A binder to this site on a bacterial plasmid stabilization protein had to satisfy different kinds of chemistry at once. The target presented a strand, whose backbone could make hydrogen bonds, beside helices that mixed charged side chains with aliphatic and aromatic ones. Covering nonpolar surface is generally favorable, but stripping water from a polar group carries a cost unless a new partner replaces it.

The target sequence was: MYAVKWTETATGLLEAISDKRVQRGIYARAGQLAHSPEDQGKPLVSELAGFRSVRAAGQKYRIVYRVQRQDVIVVVVAVGRRKHGDAADIYALARRLLKQRLVPVPTQRAKK

The starting binder, a nanobody, was: AVQLQASGGGFVQPGGSLRLSCAASGFTYRAPIMGWFRQAPGKEREFVSYIDRILGRPYYEDSVKGRFTISRDNSKNTVYLQMNSLRAEDTATYYCAATRTIGYGPGYFEYWGQGTQVTVSS

A model of the two together, with the target as the first chain:
């Protein structure tokens, strides 16, 4: 059973969601990642390689996370809406956060 | 600077009650988990209870279930521990702690208060 850690940035992104039902739904969905996190969602590619995502709050939102197997920790690094082709899209946001070093480097890279 | 200010400790006879408070300040973004640990002289610090501030979901160590109740006031960024039916073995320094990590044990808690003494004695 994995511990689920929220980065400070991910906590701020969650708090920025004004609809409290959506906020609670995203938070609860992230808690489910404690169980078999690599059997959920999908791995991300390219610049976001090493991260995974799951849907939350229906189909509109995503949770971006990584699994640190050695430490038995899931790290939630970003949450937000899926807006394909939009600069406000969660994956565009996650890429910007990674470029700005506001998202921890994936554990395999950081530990090597 | 993050501060966790614990209060409400004291001396009480067995069977008595106390209410602990922990006020948090200095967070840019509030930690979702706040709770209580305790440490008796000569023993390791042990988990007592925490509450998930977003879901309102409490959790308790088995030895305090039914006697202790954790609650929150999010508008004051404060959690409370109502301790009923106190026993001599509840004597300890009680520490408030906060974290962004959902897990057990002091190793998952990032922020710690200075503690408040609870003494249960005849």
């Amino acid at each position: 059973m994995y511990a689920v850690k929220w980065t400070e940035t991910a906590t701020g992104l969650l708090e920025a969601i004004s609809d409290k039902r959506v906020q609670r739904g995203i938070y609860a969905r992230a808690g489910q990642l404690a169980h078999s996190p690599e059997d959920q969602g999908k791995p991300l590619v390219s610049e976001l390689a090493g991260f995974r995502s799951v849907r939350a709050a229906g189909q509109k939102y995503r949770i971006v996370y990584r699994v640190q197997r050695q430490d038995v920790i899931v790290v939630v690094v970003a949450v937000g809406r899926r807006k394909h082709g939009d600069a406000a899209d969660i994956y565009a946001l996650a890429r910007r956060l990674l470029k700005q070093r506001l998202v921890p480097v994936p554990t395999q890279r950081a530990k090597k | 600077a993050v501060q966790l200010q614990a209060s409400g400790g004291g001396f009480v006879q067995p069977g008595g009650s106390l209410r602990l408070s922990c006020a948090a300040s200095g967070f840019t973004y509030r930690a979702p988990i706040m709770g209580w640990f305790r440490q008796a002289p000569g023993k390791e610090r042990e988990f007592v209870s925490y509450i998930d501030r977003i879901l309102g979901r409490p959790y308790y160590e088995d030895s305090v279930k039914g006697r202790f109740t954790i609650s929150r006031d999010n508008s004051k960024n404060t959690v409370y521990l109502q301790m009923n039916s106190l026993r001599a073995e509840d004597t300890a320094t009680y520490y408030c702690a906060a974290t962004r990590t959902i897990g057990y044990g002091p190793g998952y808690f990032e922020y710690w208060g200075q503690g408040t003494q609870v003494t249960v004695s005849s």

All structures and binding changes described here were predicted by computation, not observed. Residues are numbered sequentially along each chain, without an antibody numbering scheme. Each trial made substitutions in the binding loops (CDR1, CDR2 and CDR3) of the best design so far, called the reference.

Trial 1 changed Tyr29 to Arg in CDR1 and Thr101 to Ser in CDR3. The tyrosine had rested against target Thr11, Gly12 and Glu15, and the threonine against target Lys5. The variant was predicted to engage the target far less strongly than the reference did. No reliable pose emerged, so lost packing was only a possible explanation.

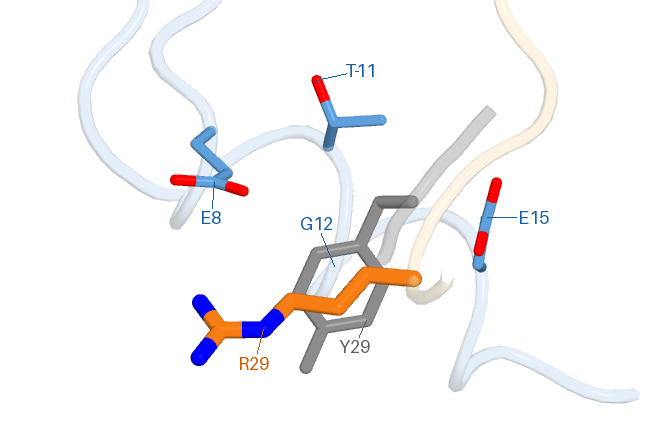
Tyr29 to Arg, overlaid on the reference pose, with the old side chain gray, the new one orange, and target Glu8, Thr11, Gly12 and Glu15 blue. Only one of the repeated predictions is pictured each time, with dashes for its possible hydrogen bonds; the text counts only contacts that most of the models share.

Trial 2 combined Tyr29 to Arg with Pro32 to Gly and Ile33 to Val in CDR1, and Leu55 to Gln in CDR2. Pro32 and Leu55 had touched target Tyr27, which Ile33 only grazed, and Leu55 also met target Arg24. Upon these substitutions, the modelled complex formed far less readily. Its geometry was uncertain, but smaller or more polar residues may have left Tyr27 poorly covered.

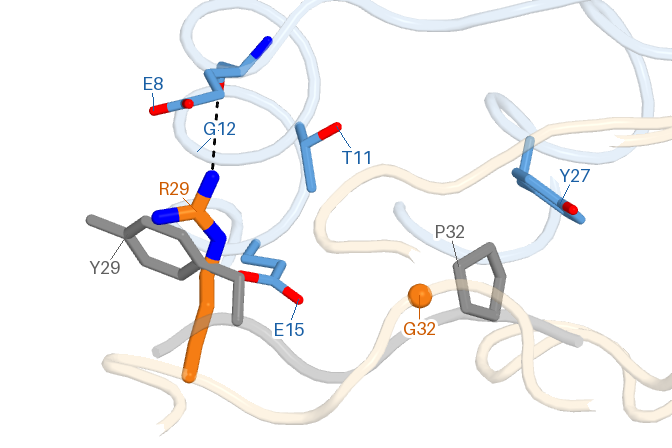
Tyr29 to Arg and Pro32 to Gly, with target Thr11, Glu15 and Tyr27.

Trial 3 changed Arg100 to Tyr and Ile102 to Val. These CDR3 residues had formed backbone hydrogen bonds with the target strand, at Trp6 and Val4 respectively. Arg100 also lay against target Trp6 and Glu8, and Ile102 against target Tyr27. The pair seemed to do little to predicted binding and was not kept. Both backbone bonds survived, Tyr100 reached target Thr11, and binder Tyr104 met target Ala3. Contacts lost elsewhere, with target Glu15 and Arg24, may have offset these gains.

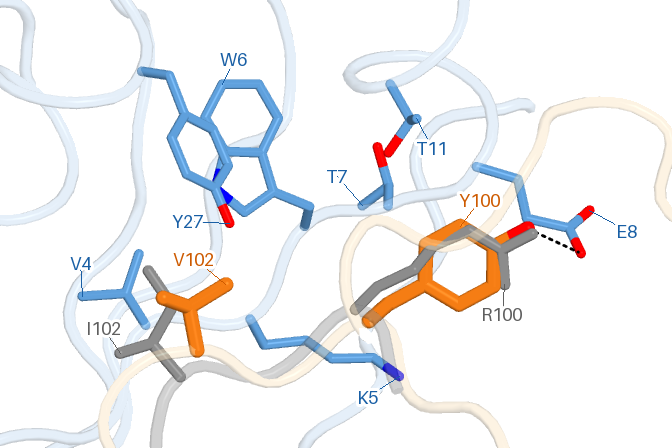
Arg100 to Tyr and Ile102 to Val, with target Val4, Trp6, Thr11 and Tyr27.

Trial 4 changed Ile54 to Met, Leu55 to Trp, Thr101 to Phe and Ile102 to Tyr. The first two had lain against target Arg24 and Tyr27, and the others against target Lys5 and Tyr27 respectively. Predicted binding dropped sharply. The binder could not be placed reliably, perhaps because so much added bulk crowded the site.

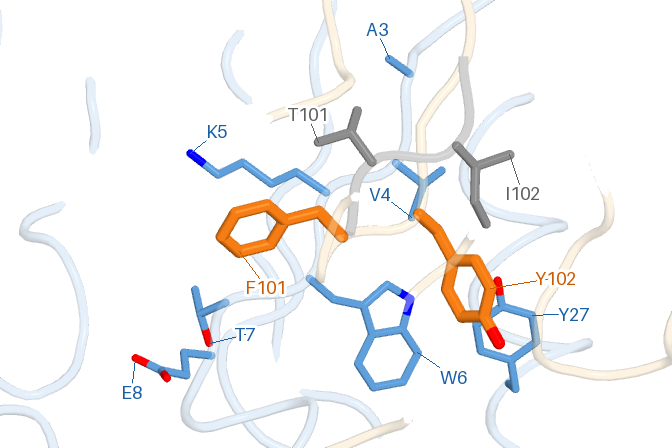
Ile102 to Tyr and Thr101 to Phe, overlaid on the reference pose, with target Val4, Lys5 and Tyr27.

Trial 5 changed Arg30 to Asn, Ile54 to Tyr, Arg100 to Asn and Thr101 to Ala. The backbone of Arg30 had hydrogen bonded to target Glu15, while Ile54 faced a helix and the other two followed the strand. In the model, this variant engaged the target far less strongly. Tyr54 met target Leu14, Gln23 and Tyr27 and bonded to Glu15. However, Asn100 lost the backbone bond to target Trp6, and binder Asp52 lost its hydrogen bond to target Tyr27. The new helix contacts apparently could not compensate.

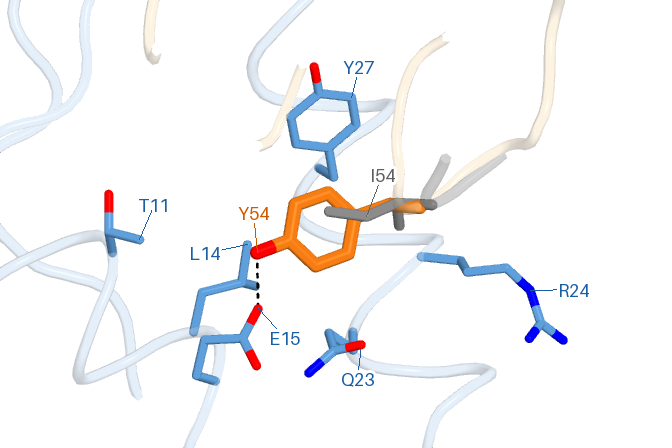
Ile54 to Tyr, with target Leu14, Glu15, Gln23 and Tyr27.

Trial 6 changed Ala31 to Leu, at a position without a steady contact, and Thr101 to Val, beside target Lys5. The predicted complex formed less readily. Leu31 found no partner and Val101 still met Lys5, while binder Leu55 left target Arg24 and binder Tyr104 gained target Ala3. These small shifts did not clearly explain the loss.

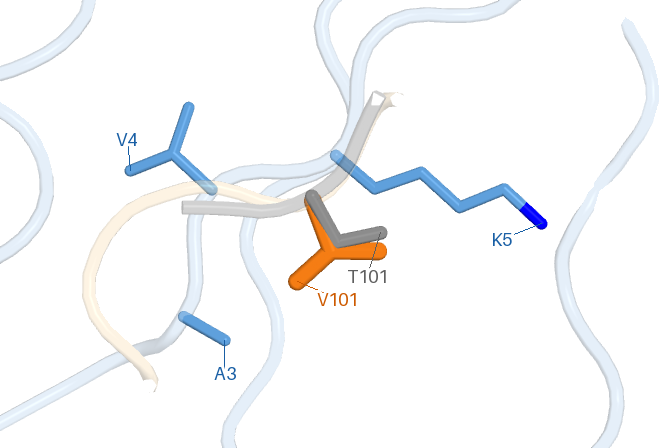
Thr101 to Val, with target Ala3, Val4 and Lys5.

Trial 7 changed Arg30 to Ser and Arg100 to Pro. The arginines had bonded through their backbones to target Glu15 and Trp6 respectively. The substitutions seemed to hurt predicted binding badly, leaving no dependable pose. Proline lacks an amide hydrogen and restricts the backbone, so it may have disrupted pairing with the strand.

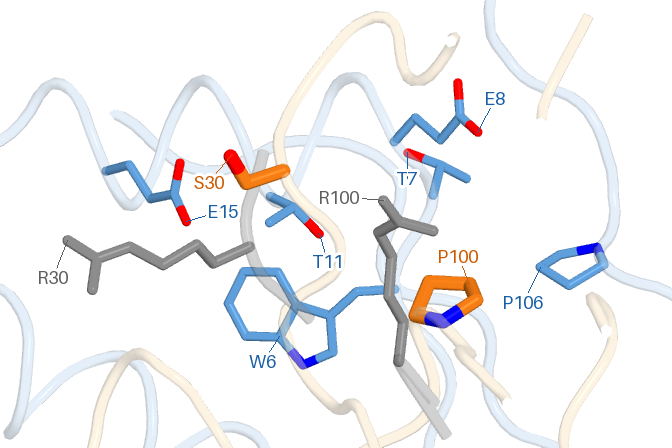
Arg100 to Pro and Arg30 to Ser, with target Trp6, Glu8 and Glu15.

Trial 8 changed Arg30 to Ile, near target Glu15, and Asp52 to Glu in CDR2, where the aspartate had hydrogen bonded to target Tyr27. Computed binding fell steeply, and the arrangement was unresolved. Glutamate preserved the charge, but its extra methylene could have carried the carboxylate out of position.

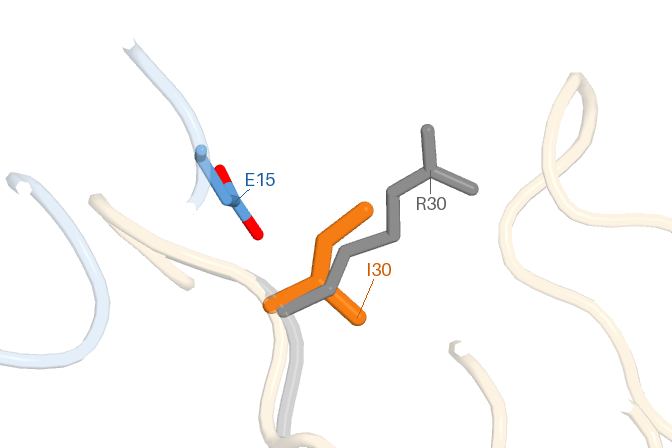
Arg30 to Ile, with target Glu15.

Trial 9 changed Ile33 to Val, Asp52 to Glu, Ile54 to Ala and Tyr108 to Trp. The first three had bordered target Tyr27, while Tyr108 covered target Ala3. The variant was predicted to bind far less strongly. Without a trustworthy pose the cause remained open, although the surroundings of Tyr27 had again been altered.

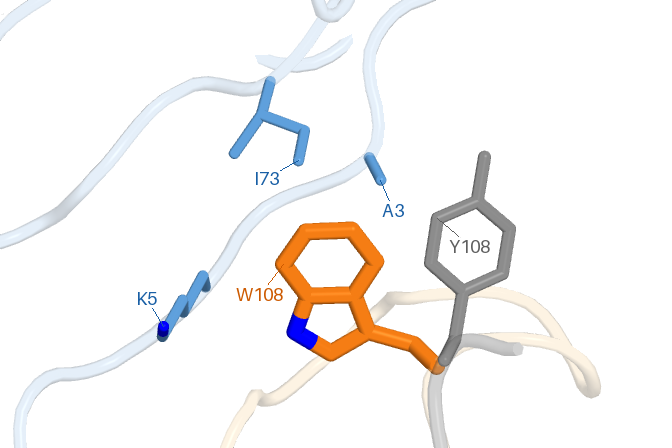
Tyr108 to Trp, overlaid on the reference pose, with target Ala3, Lys5 and Ile73.

Trial 10 changed Pro32 to Leu and Arg100 to Tyr. The proline had touched target Tyr27, and the arginine target Trp6 and Glu8. The modelled complex formed more readily, and this variant became the reference. Leu32 spanned target Trp6, Thr11 and Tyr27, while Tyr100 kept the backbone bond and packed against Trp6 and Thr11. Binder Ile54 gained target Leu14, although Tyr29 and Arg30 lost their hold on target Glu15. Fuller nonpolar packing between strand and helices probably helped, but leucine was never tested alone.

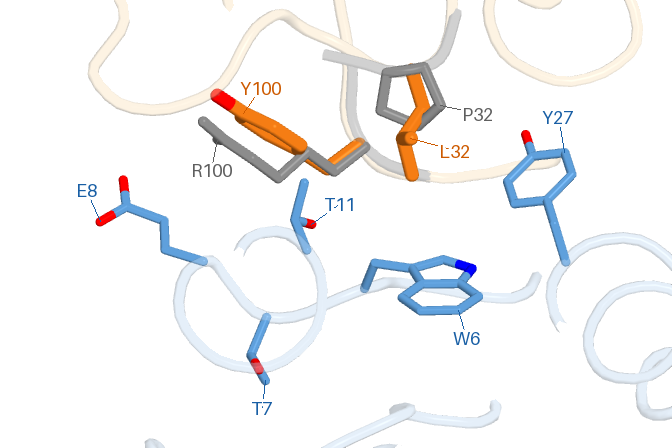
Arg100 to Tyr and Pro32 to Leu, with target Trp6, Thr11 and Tyr27.

Trial 11 changed Leu32 to Val, within that cluster, and binder Tyr111 to Lys, where the ring had only brushed target Glu8. The pair seemed to hurt greatly in the prediction, and no credible pose remained. Valine may have been too short to span the cluster, or Tyr111 may have supported its own loop.

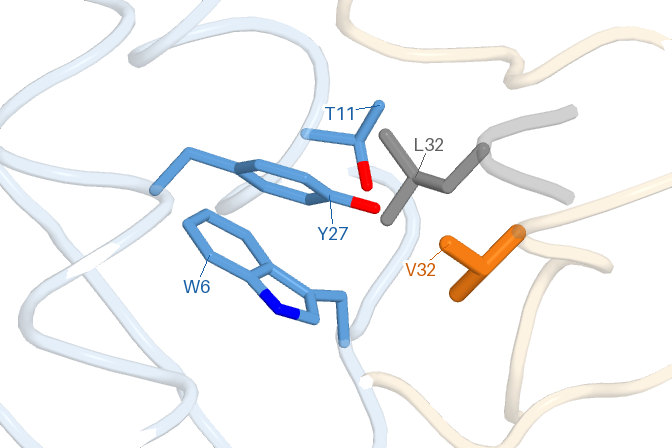
Leu32 to Val, with target Trp6, Thr11 and Tyr27.

Trial 12 changed Arg30 to Asn and Tyr108 to His. Arg30 now only skimmed target Thr11 and Glu15, and Tyr108 lay on target Ala3. Predicted binding stayed about level, and the reference stood. Both new residues reproduced the old contacts, suggesting that the arginine's charge was dispensable and a smaller ring could cover Ala3.

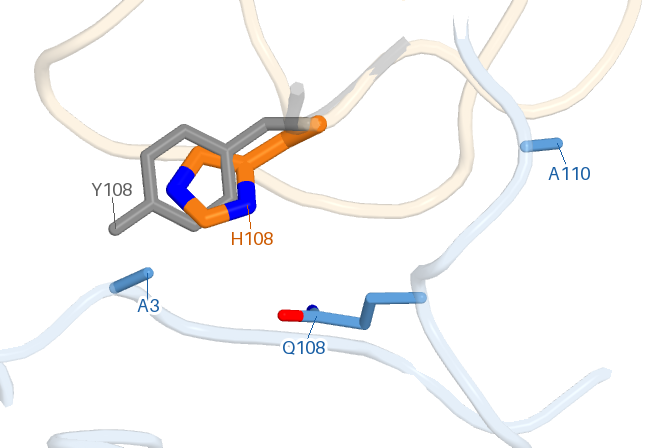
Tyr108 to His, with target Ala3, Gln108 and Ala110.

Trial 13 changed Tyr29 to Arg and Gly107 to Asp. The tyrosine had covered target Thr11 and Gly12, and the glycine scarcely reached target Lys111. The variant engaged the target less strongly in the model. Arg29 kept the packing, bonded to the backbone of target Glu8 and formed a salt bridge with target Glu15. Asp107 had no steady partner, however, and binder Asp52 lost its bond to target Tyr27, which may have outweighed the new polar contacts.

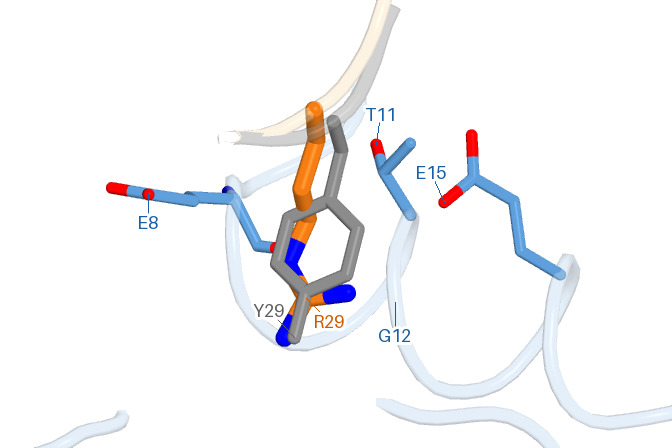
Tyr29 to Arg, with target Glu8, Thr11, Gly12 and Glu15.

Trial 14 changed Asp52 to Met and Ile54 to Tyr. Both had contacted target Tyr27, and Ile54 also met target Leu14 and Arg24. The computed complex formed far less readily and had no well-defined geometry. Methionine presumably could not replace the carboxylate's hydrogen bond, though the larger residue at 54 may also have interfered.

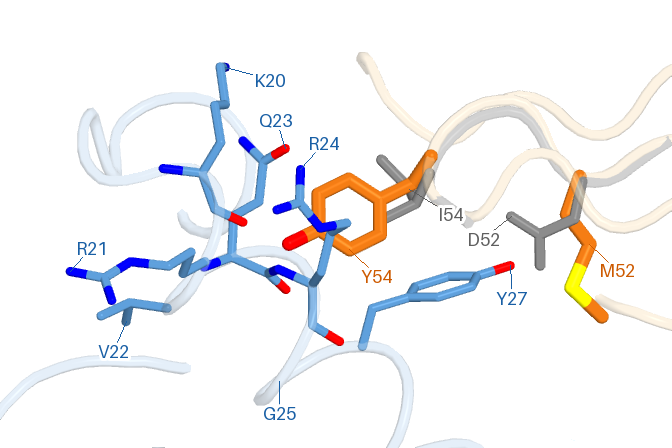
Ile54 to Tyr and Asp52 to Met, overlaid on the reference pose, with target Gln23, Arg24 and Tyr27.

Trial 15 changed Tyr29 to Asn, over target Thr11 and Gly12, and Arg53 to Lys, at a salt bridge with target Glu15. The substitutions seemed to hurt predicted binding. Lys53 preserved the bridge, but Asn29 made no steady contact, and the binder shifted, bringing its Arg30 against target Gly12. Loss of the ring's broad surface was the likelier cause.

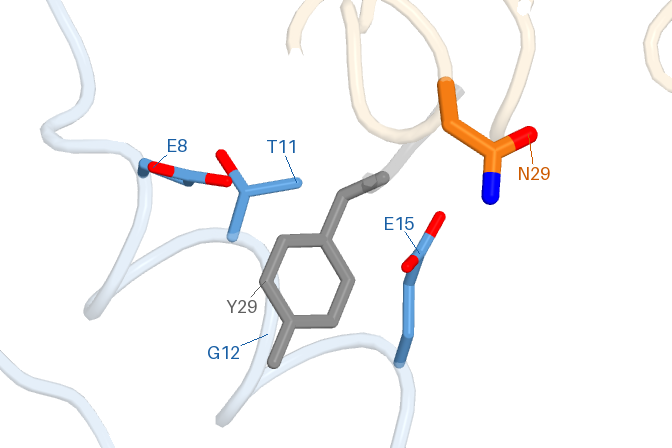
Tyr29 to Asn, with target Glu8, Thr11, Gly12 and Glu15.

Trial 16 changed Pro58 to Thr in CDR2 and Ile102 to Val. Pro58 had no persistent contact, whereas Ile102 bonded to the backbone of target Val4 and touched target Tyr27. Predicted binding rose, and both substitutions were carried forward. The contacts were unchanged and did not explain the gain.

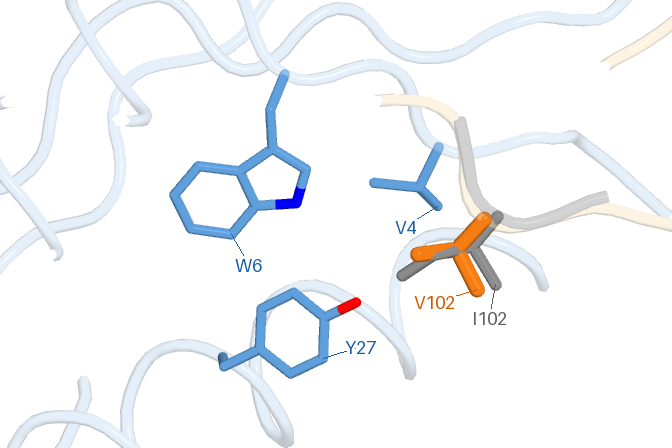
Ile102 to Val, with target Val4, Trp6 and Tyr27.

Trial 17 changed Tyr29 to Thr, Ile54 to Leu, Thr101 to Val and Glu110 to Asn. Tyr29 had covered target Glu8, Thr11 and Gly12, and Ile54 target Leu14, Arg24 and Tyr27. Thr101 touched target Lys5, with which Glu110 formed a salt bridge. The variant was predicted to engage far less strongly. Thr29 lost steady contact, Leu54 retained only Tyr27, and the bridge disappeared. Together these losses probably outweighed new packing elsewhere on target Thr7, Glu8 and Gly12.

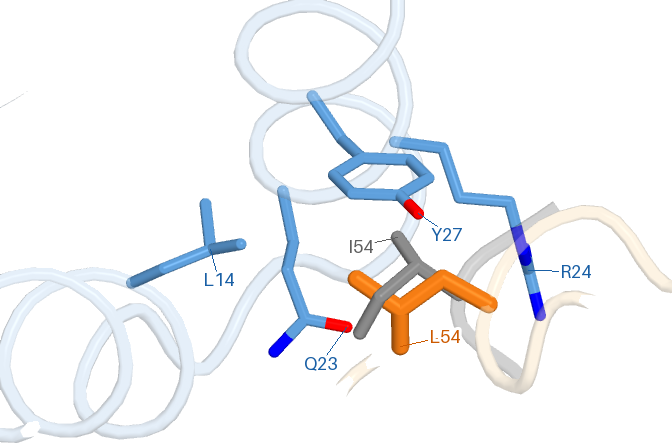
Ile54 to Leu, with target Leu14, Arg24 and Tyr27.

Trial 18 changed Ile33 to Leu, Leu55 to Asp, Thr101 to Val and Tyr104 to Gly. Ile33 had grazed target Tyr27, Leu55 had met target Arg24 and Tyr27, and the other two had touched target Lys5 and Met1 respectively. The modelled complex formed more readily, and all four entered the reference. Val101 stayed against Lys5, the other new residues hardly reached the target, and binder Ile54 lost Arg24. The contacts therefore did not account for the improvement, although glycine might have eased the conformation of CDR3.

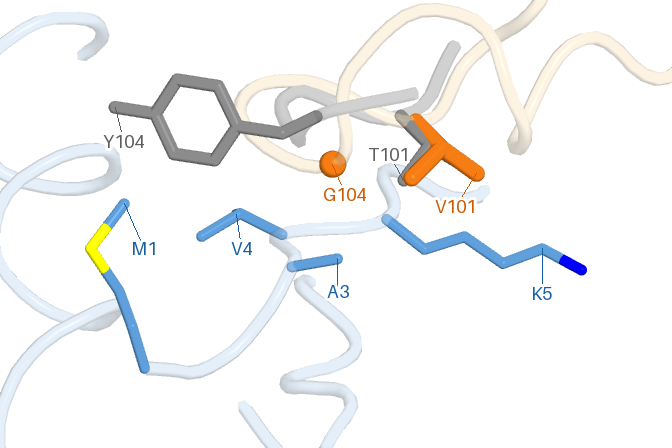
Thr101 to Val and Tyr104 to Gly, with target Met1, Ala3 and Lys5.

Trial 19 changed Arg30 to Ser, Leu32 to Tyr, Val102 to Ile and Gly104 to Tyr. Leu32 had nestled against target Trp6, Thr11 and Tyr27, Val102 had paired with target Val4, and the others made only glancing contacts. Predicted binding dropped steeply, with no reliable pose. Since Ile102 and Tyr104 had been tolerated earlier, crowding by Tyr32 was a plausible but unproven cause.

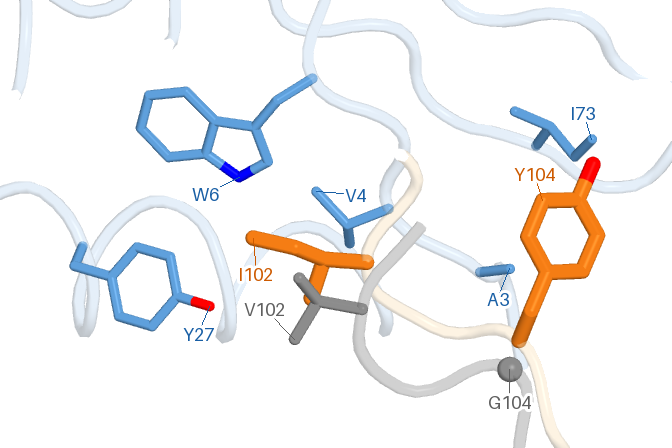
Val102 to Ile and Gly104 to Tyr, overlaid on the reference pose, with target Ala3, Val4 and Tyr27.

The best design was thus that of trial 18, predicted to bind far better than the start. It carried Pro32 to Leu, Ile33 to Leu, Leu55 to Asp, Pro58 to Thr, Arg100 to Tyr, Thr101 to Val, Ile102 to Val and Tyr104 to Gly.

Its sequence was: AVQLQASGGGFVQPGGSLRLSCAASGFTYRALLMGWFRQAPGKEREFVSYIDRIDGRTYYEDSVKGRFTISRDNSKNTVYLQMNSLRAEDTATYYCAATYVVGGGPGYFEYWGQGTQVTVSS

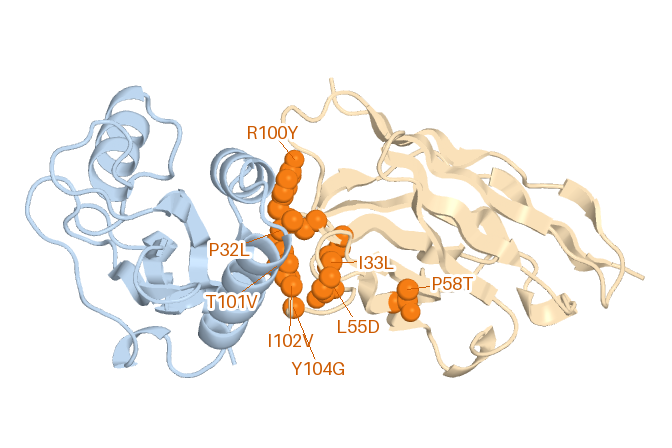
The whole final complex, with the target pale blue, the binder pale orange, and side chains that differ from the start as orange spheres.

Against this target, the predictions favored a CDR3 whose backbone paired with target Trp6 and Val4 through positions 100 and 102, with tyrosine at 100 and compact, branched residues at 101 and 102. They favored leucine at 32 to span target Trp6, Thr11 and Tyr27, aspartate at 52 to hydrogen bond with Tyr27, and isoleucine at 54 to cover target Leu14 and Tyr27. Around this center, an aromatic ring at 29 lay over target Thr11 and Gly12 and another at 108 over target Ala3, while binder Arg53 and Glu110 paired with target Glu15 and Lys5 respectively.

The predictions disfavored variants that replaced binder Tyr29, Asp52 or Ile54, put proline or asparagine at 100, placed large rings at 101 and 102, or exchanged Leu32 for valine or tyrosine. Because substitutions always came in groups, these warnings applied more firmly to the combinations than to any single residue.